# Fitting a minibinder to thymidylate synthase

How can a small protein cover both an exposed strand and a greasy patch of helices? This site on a eukaryotic thymidylate synthase poses both problems: polar backbone groups need hydrogen-bond partners, while nonpolar side chains need shelter from water. Our 64-residue starting binder lays a strand along the first surface and a helix across the second. None of these binders has been made or tested, so every structure and binding effect is a prediction.

Target sequence: MLCCFKKEDHTGTGTLSWRHFGADYKDRDSDYSGQGVDQLQKVIDTIKTNPDDRILTICAWNPKDLPLMAMPPCHALCQFYVVNGELSCQLYQRSGDMGLGVPFNIACYALLTSMIAHITGLKPGDFVHTLGNARIYLNHIEPLRIQLQREPRPSPKLKILQKVETIDDFKVEDFQIEGYNPHPTIKMKMVV

Starting binder: QRAVEIKLRQIVFNPETGELIIIMENVKLSDGEDDQPLREEAAEITRQLIRRIFRFIRETFYPQ

Predicted complex (target, then binder):
């Protein structure tokens, strides 16, 4: 989950959008330091200095890069806003696989919101999700039916164990997961 | 691969109150075939998945 937001994840053209927006993708081993726009850091810095700012956006949609990508980004735009000490997030996701993708995507943005709130001294607020096209593939229906018949176990609690000052300083060791007791995994095949 | 397609217009979640609003429209099979029981099941699965993920998020990321 932490790797979704880090600067060093360069596995394709779309991976540059959050931390190096507008930089030209070359290969995974290139150094992109200082290239493009670090949208995530800019949002965090702006929240700290002007929480009433109305342009707290991270955009993955760059028409210049689309012909170079295997698939246009699903998470096209997110926007944050601060009201009464609460950090809220709105996500526009153009398409999603309900069985394999969308729950994970929602959890990632909830974690991101919690991490930014920690850094900026805010508490997490509302989450708004707009999804253009949601799909449930037919081969996922039976596994999902079985999953949903199970009684939910108590959810784990996430604690951030230390004061973390920057988004890049988060480490896996900074998180404590309490009470994690999941049901056994149900296998679902990825749909290409 | 055949799918049930759902226009999921908006989910609004307030972690303090636990309020969850789900607005869904335009449920159809991707190949245009008509199968109302399947569409209805997929819509219900979608609602239950959303309720479960937001319960998880509230309990995990929003301490009470």
């Amino acid at each position: 989950m932490l790797c979704c937001f880090k600067k060093e994840d360069h596995t394709g053209t779309g991976t540059l959008s959050w931390r190096h927006f507008g930089a030209d993708y070359k290969d995974r081993d290139s150094d992109y330091s200082g290239q493009g726009v670090d949208q995530l850091q800019k949002v965090i810095d702006t929240i700290k200095t002007n929480p009433d700012d109305r342009i707290l956006t991270i955009c993955a949609w760059n028409p210049k890069d689309l012909p170079l990508m295997a698939m246009p980004p699903c998470h096209a735009l997110c926007q944050f806003y601060v009201v009464n000490g609460e950090l809220s997030c709105q996500l526009y996701q153009r398409s999603g696989d309900m069985g394999l993708g969308v729950p994970f995507n929602i959890a990632c943005y909830a974690l991101l919101t919690s991490m930014i709130a920690h850094i900026t001294g805010l508490k997490p607020g509302d989450f708004v999700h707009t999804l253009g096209n949601a799909r449930i593939y037919l081969n996922h229906i039976e596994p999902l039916r079985i999953q949903l018949q199970r009684e939910p176990r108590p959810s784990p609690k996430l604690k951030i164990l230390q004061k973390v000052e920057t988004i890049d300083d988060f480490k896996v060791e900074d998180f404590q997961i309490e009470g994690y007791n999941p049901h056994p995994t149900i296998k679902m095949k990825m749909v290409v | 691969q055949r799918a049930v397609e759902i226009k999921l217009r908006q989910i609004v979640f307030n972690p303090e109150t636990g309020e969850l609003i789900i607005i869904m429209e335009n449920v159809k099979l991707s190949d245009g075939e008509d199968d109302q029981p399947l569409r209805e099941e997929a819509a219900e699965i979608t609602r239950q998945l959303i309720r479960r993920i937001f319960r998880f998020i509230r309990e995990t990321f929003y301490p009470q």

Each mutant is built on and compared with the current lead, initially the starting binder.

## 1. F56Y

Is F56Y likely to make the binder stickier toward the target? No, predicted binding is about unchanged. This helix position keeps its contact with target P156 and now also touches S155. The added hydroxyl seems merely tolerated, and F56 stays.

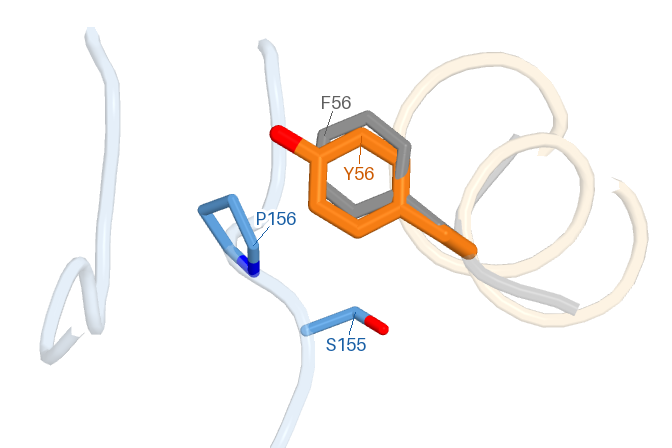
F56Y beside target S155 and P156, with the old side chain gray, the new one orange and target residues blue. Here and below, any dashes link polar atoms that lie close in one sampled model; the text goes by what most predictions agree on, which may be fewer bonds.

## 2. E59D

Does E59D disrupt the binder's association with the target? No, modelled association is essentially unaffected. The shorter acid, late in the helix, preserves hydrogen bonds to target S155 and, through backbone, K157. Binder F13 stops packing against target F127 at no apparent cost. The current lead stands.

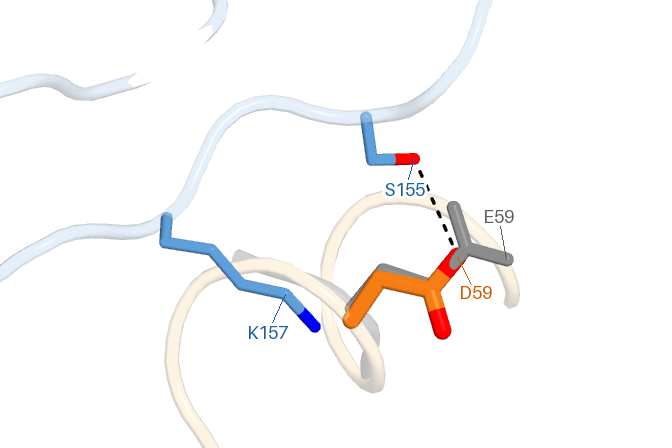
E59D with target S155 and K157.

## 3. F13Y and A42T

With F13Y and A42T, does the binder become less sticky? Yes, it is predicted to be less sticky, so both are dropped. On the strand, Y13 keeps the backbone bond to target F127 but loses the packing. On the helix, T42 presses against target I136, which alanine only grazes. Neither change can be blamed alone, especially as mutant 2 loses the same packing harmlessly.

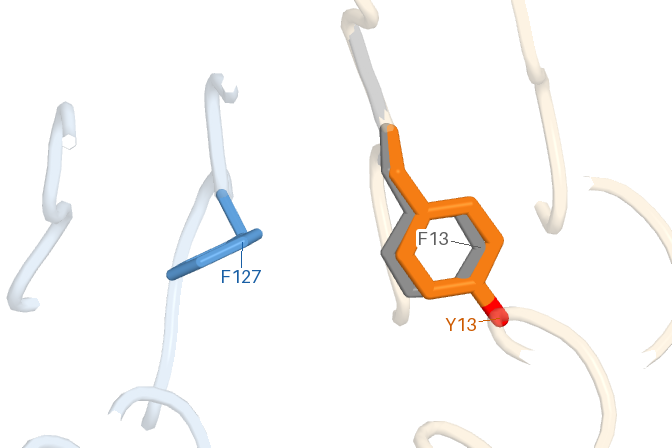
F13Y beside target F127.

## 4. E59K

Is E59K likely to strengthen binding? No, computed binding stays about level, and E59 remains. Lysine still rests against target S155 but gives up the hydrogen bonds to S155 and K157. Neither those bonds nor the negative charge appears essential.

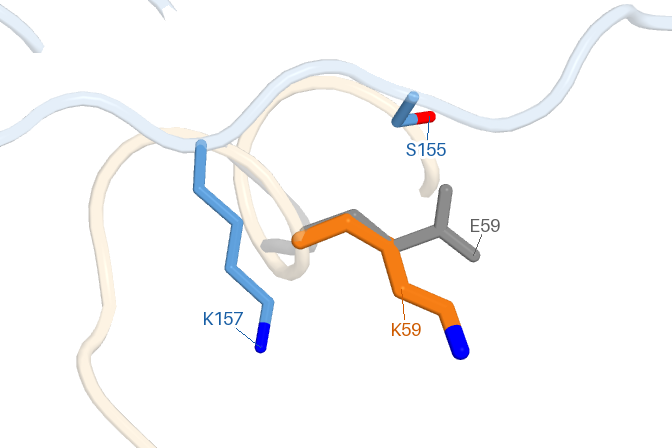
E59K near target S155 and K157.

## 5. Q48K

Does Q48K disrupt association? No, it is predicted to make little difference, and Q48 stays. Both side chains reach from the helix to target L148, probably using the methylene groups they have in common.

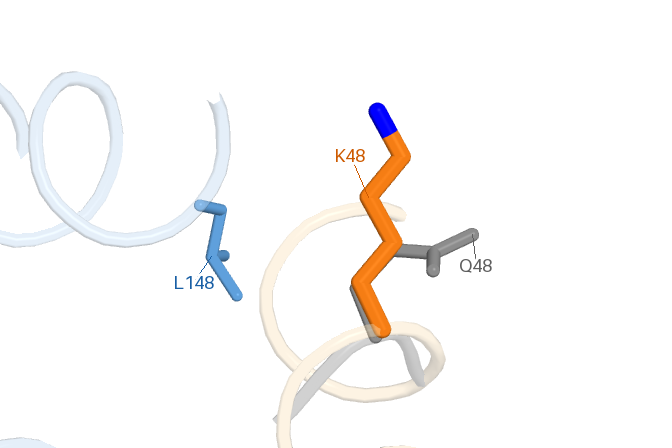
Q48K against target L148.

## 6. K7N

With K7N, does the binder become less sticky? No, it is predicted to become stickier, and this mutant is now the current lead. Lysine on the binder's strand hardly touches target G132, whereas asparagine hydrogen-bonds to its backbone. Binder L8 also gains contact with target A134, and binder R9 a backbone hydrogen bond to target T130. A short amide may help seat this whole stretch.

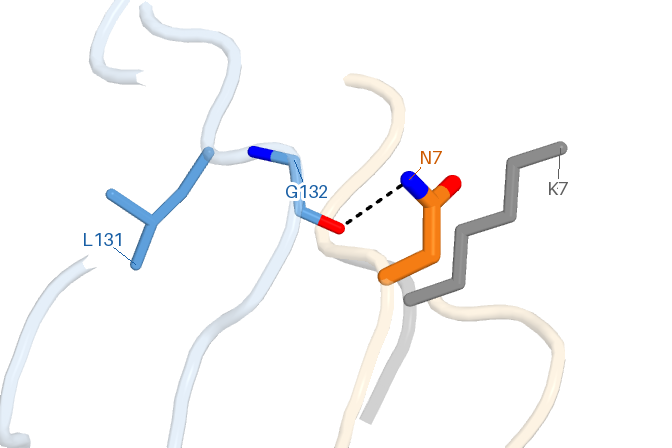
K7N beside target L131 and G132.

## 7. R52D

Is R52D likely to make the binder stickier? No, expected binding is much the same, so R52 stays. Arginine reaches from the helix to the backbone of target Q147, L148 and R150 and lies against L148 and P152, while aspartate only brushes L148. Packing shifts around target I136 and I141, but the contacts do not explain why losing those hydrogen bonds costs so little.

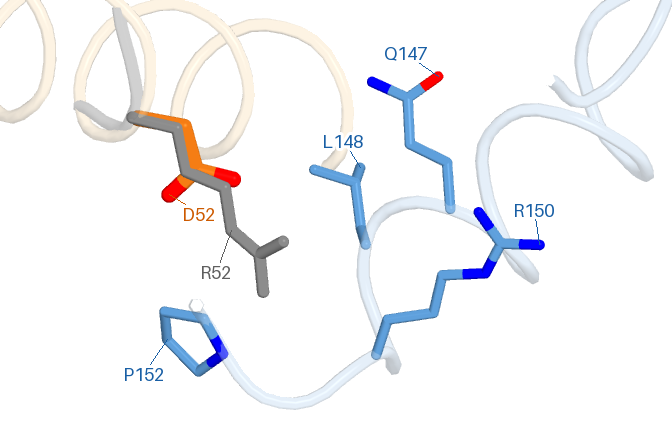
R52D with target Q147, L148, R150 and P152.

## 8. N7I

Does N7I disrupt association? Yes, predicted association weakens, and N7 is retained. Isoleucine's side chain cannot hydrogen-bond to target G132 and only skims it and L131. Binder E5 gains a hydrogen bond to target N133 and a salt bridge to R135 without making up the difference, which suggests that the amide matters.

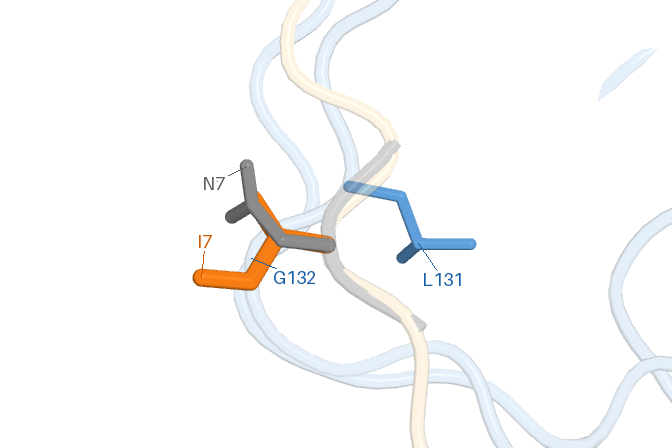
N7I near target L131 and G132.

## 9. I53D and E59Y

With I53D and E59Y, does the binder become less sticky? Yes, far less sticky by prediction, and both helix changes are dropped. The mutant cannot be placed reliably, so its contacts are unknown. In the current lead, I53 sits against target P103 and I106, and binder E59 bonds to target S155. Burying a charge at 53 is the likelier problem, since 59 tolerates other changes, but neither is tried alone.

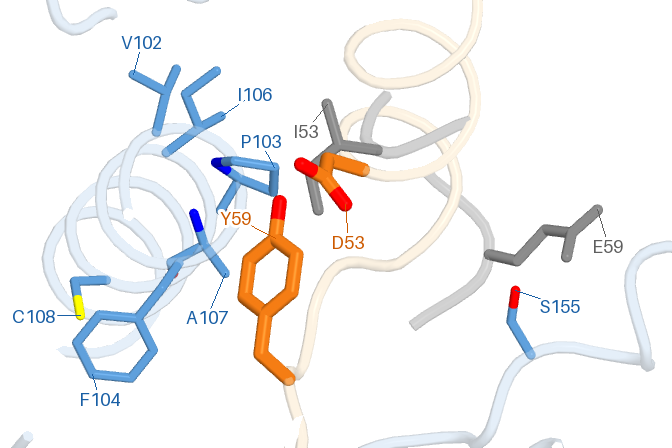
I53D and E59Y laid onto the earlier design's pose, near target P103, I106, A107 and S155.

## 10. I6M

Is I6M likely to make the binder stickier? Yes, predicted binding improves, making this the current lead. The strand keeps its backbone bond to target A134, and methionine adds packing against that residue. Its longer, unbranched chain plausibly reaches a surface that isoleucine misses.

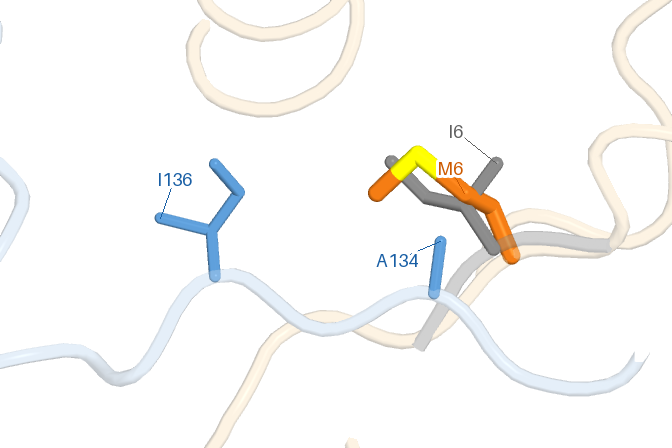
I6M with target A134 and I136.

## 11. P15A

Does P15A disrupt association? No, computed association is about the same, and P15 stays. This loop proline rests on target G125, while alanine scarcely reaches P124 or G125. Two gains may compensate: binder F13 packs against target F127, and binder N14 hydrogen-bonds to target D126.

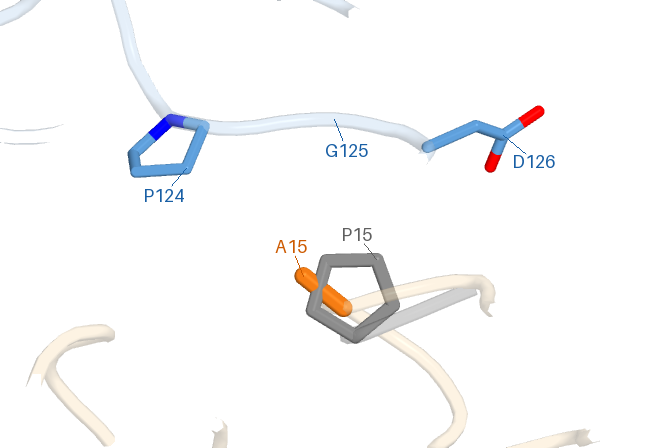
P15A near target P124, G125 and D126.

## 12. E59D

With E59D added to M6 and N7, does the binder become less sticky? No, it is modelled as about equally sticky. Aspartate again keeps the bonds to target S155 and K157, though binder L49 loses contact with target L148. Side-chain length seems unimportant here, and E59 remains.

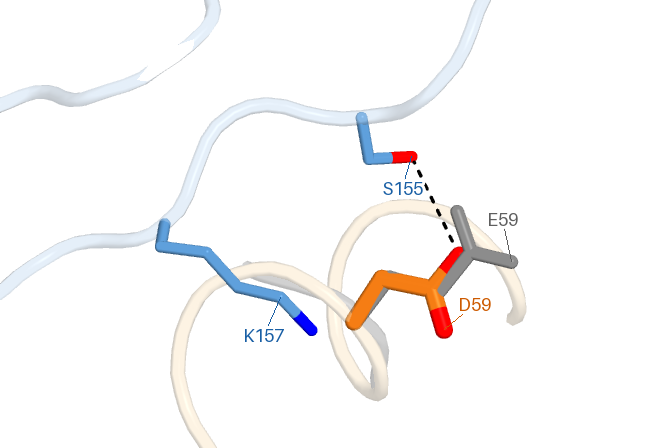
E59D beside target S155 and K157.

## 13. R2K and L8F

Are R2K and L8F likely to make the binder stickier? No, predicted binding is far weaker, and neither is kept. In the opening loop, K2 preserves arginine's contacts with target L138. On the strand, F8 loses leucine's packing against target L131 and A134, and its backbone bond moves from L131 to G132. Binder R9 also loses its bond to target T130. The bulky ring probably distorts the strand pairing, although its effect is not isolated.

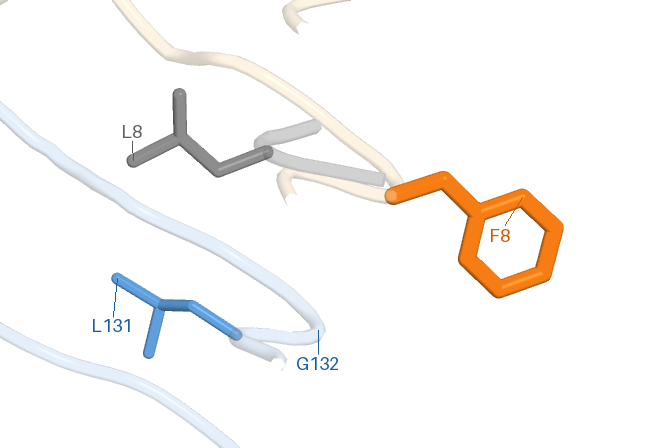
L8F near target L131 and G132, with the old binder laid onto the new pose.

## 14. I53T and F61I

Do I53T and F61I disrupt association? No, they are predicted to promote it, and both helix changes join the current lead. T53 keeps isoleucine's contacts with target P103 and I106. Binder I61 still meets target L111 but trades A110 and L158 for A107.

Binder Y62 now reaches target A110 and S114, and binder P63 meets target P124, while binder F56 leaves target P156. A smaller residue at 61 may let the helix end settle closer, but the credit belongs to the pair.

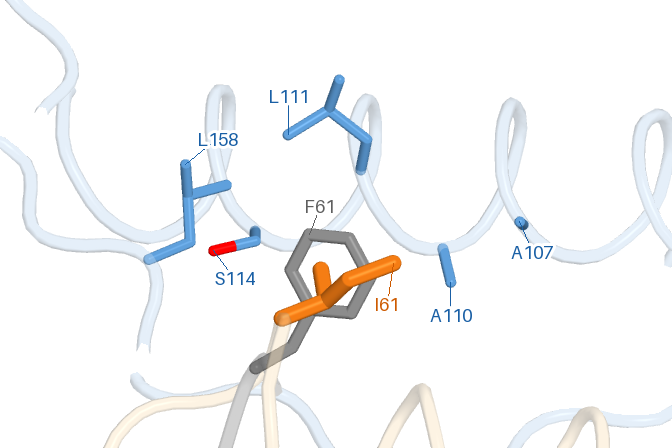
F61I among target A107, A110, L111, S114 and L158.

## 15. Q48K

With Q48K on this altered helix, does the binder become less sticky? No, expected binding holds steady. Lysine again matches glutamine's contact with target L148, and its charge appears to add nothing. Q48 stays.

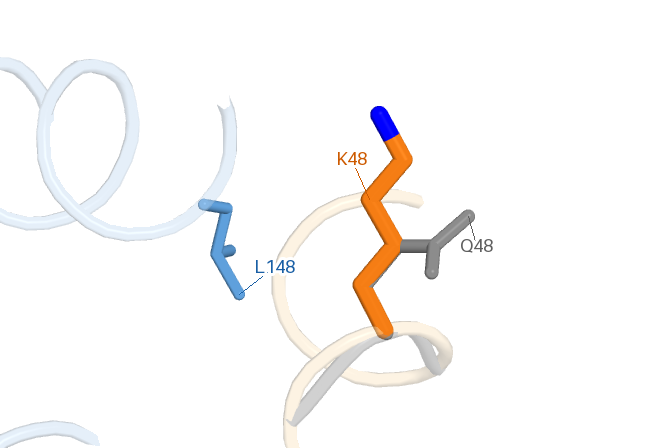
Q48K beside target L148.

## 16. E59F

Is E59F likely to make the binder stickier? No, predicted binding is about unchanged, and E59 stays. Phenylalanine loses both the hydrogen bond and the packing with target S155 but keeps the backbone bond to K157. The S155 contact again looks dispensable.

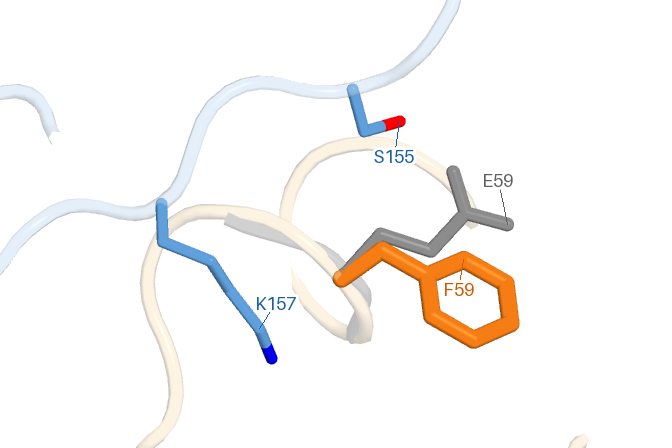
E59F near target S155 and K157.

## 17. R9T

Does R9T disrupt association? No, modelled association is largely unaffected, and R9 remains. Either residue bonds to target T130 through backbone, which probably explains why this strand position accepts such different side chains.

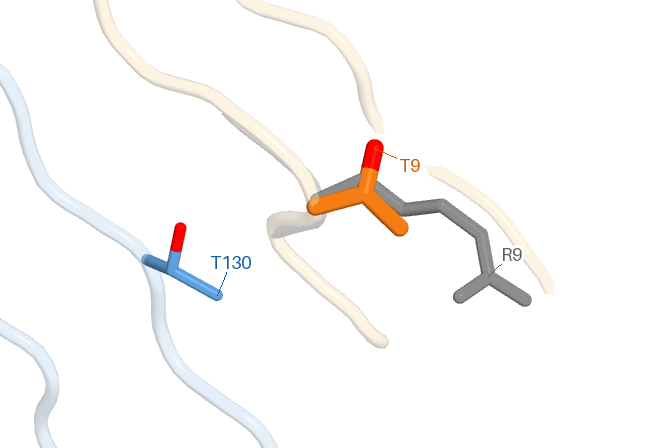
R9T beside target T130.

## 18. V4Y

With V4Y, does the binder become less sticky? No, it is predicted to be about equally sticky, so V4 stays. Tyrosine keeps the strand's backbone bond to target I136 and adds contact with L138. Elsewhere, gains and losses may cancel: for example, binder L29 replaces binder L38 against target L138, and binder I50 meets target M98 while binder I45 leaves target I136.

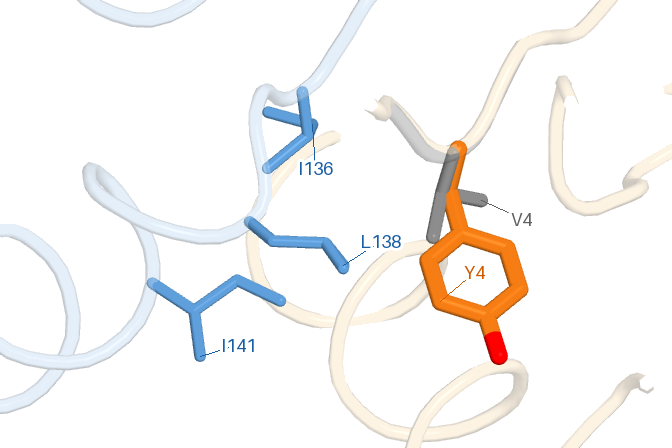
V4Y with target I136, L138 and I141.

## What this target wants from a binder

The best design overall is mutant 14, which carries I6M, K7N, I53T and F61I. It is predicted to bind far better than the start, with a confidently modelled interface.

Final binder: QRAVEMNLRQIVFNPETGELIIIMENVKLSDGEDDQPLREEAAEITRQLIRRTFRFIRETIYPQ

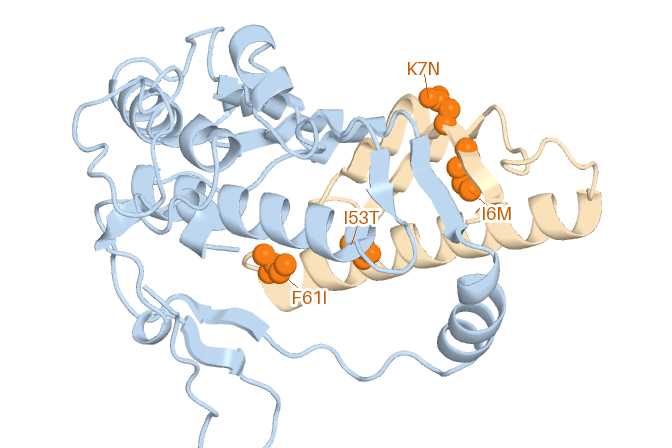
The final complex, with the target pale blue, the binder pale orange and side chains that differ from the start as orange spheres.

The predictions favor a binder whose positions 2, 4, 6, 8, 11 and 13 pair backbone to backbone with the target between F127 and L138. Along this stretch they prefer flexible, nonpolar methionine at 6 against target A134, and a short amide at 7 for the backbone of target G132. Leucine at 8 fits against target L131 and A134.

On the binder's helix, the favored face is mostly nonpolar: I45 and L49 cover target L144 and L148, while binder F54 and I57 meet target I106. Small, uncharged threonine at 53 and aliphatic isoleucine at 61 are favored together. Binder positions 4, 9, 15, 48, 52, 56 and 59 accept the single changes tried without predicted benefit.

The predictions argue against replacing the amide at 7 with a branched hydrocarbon. More tentatively, because each comes paired with another change, they discourage a charge at 53 and a bulky ring at 8. They also disfavor F13Y combined with A42T.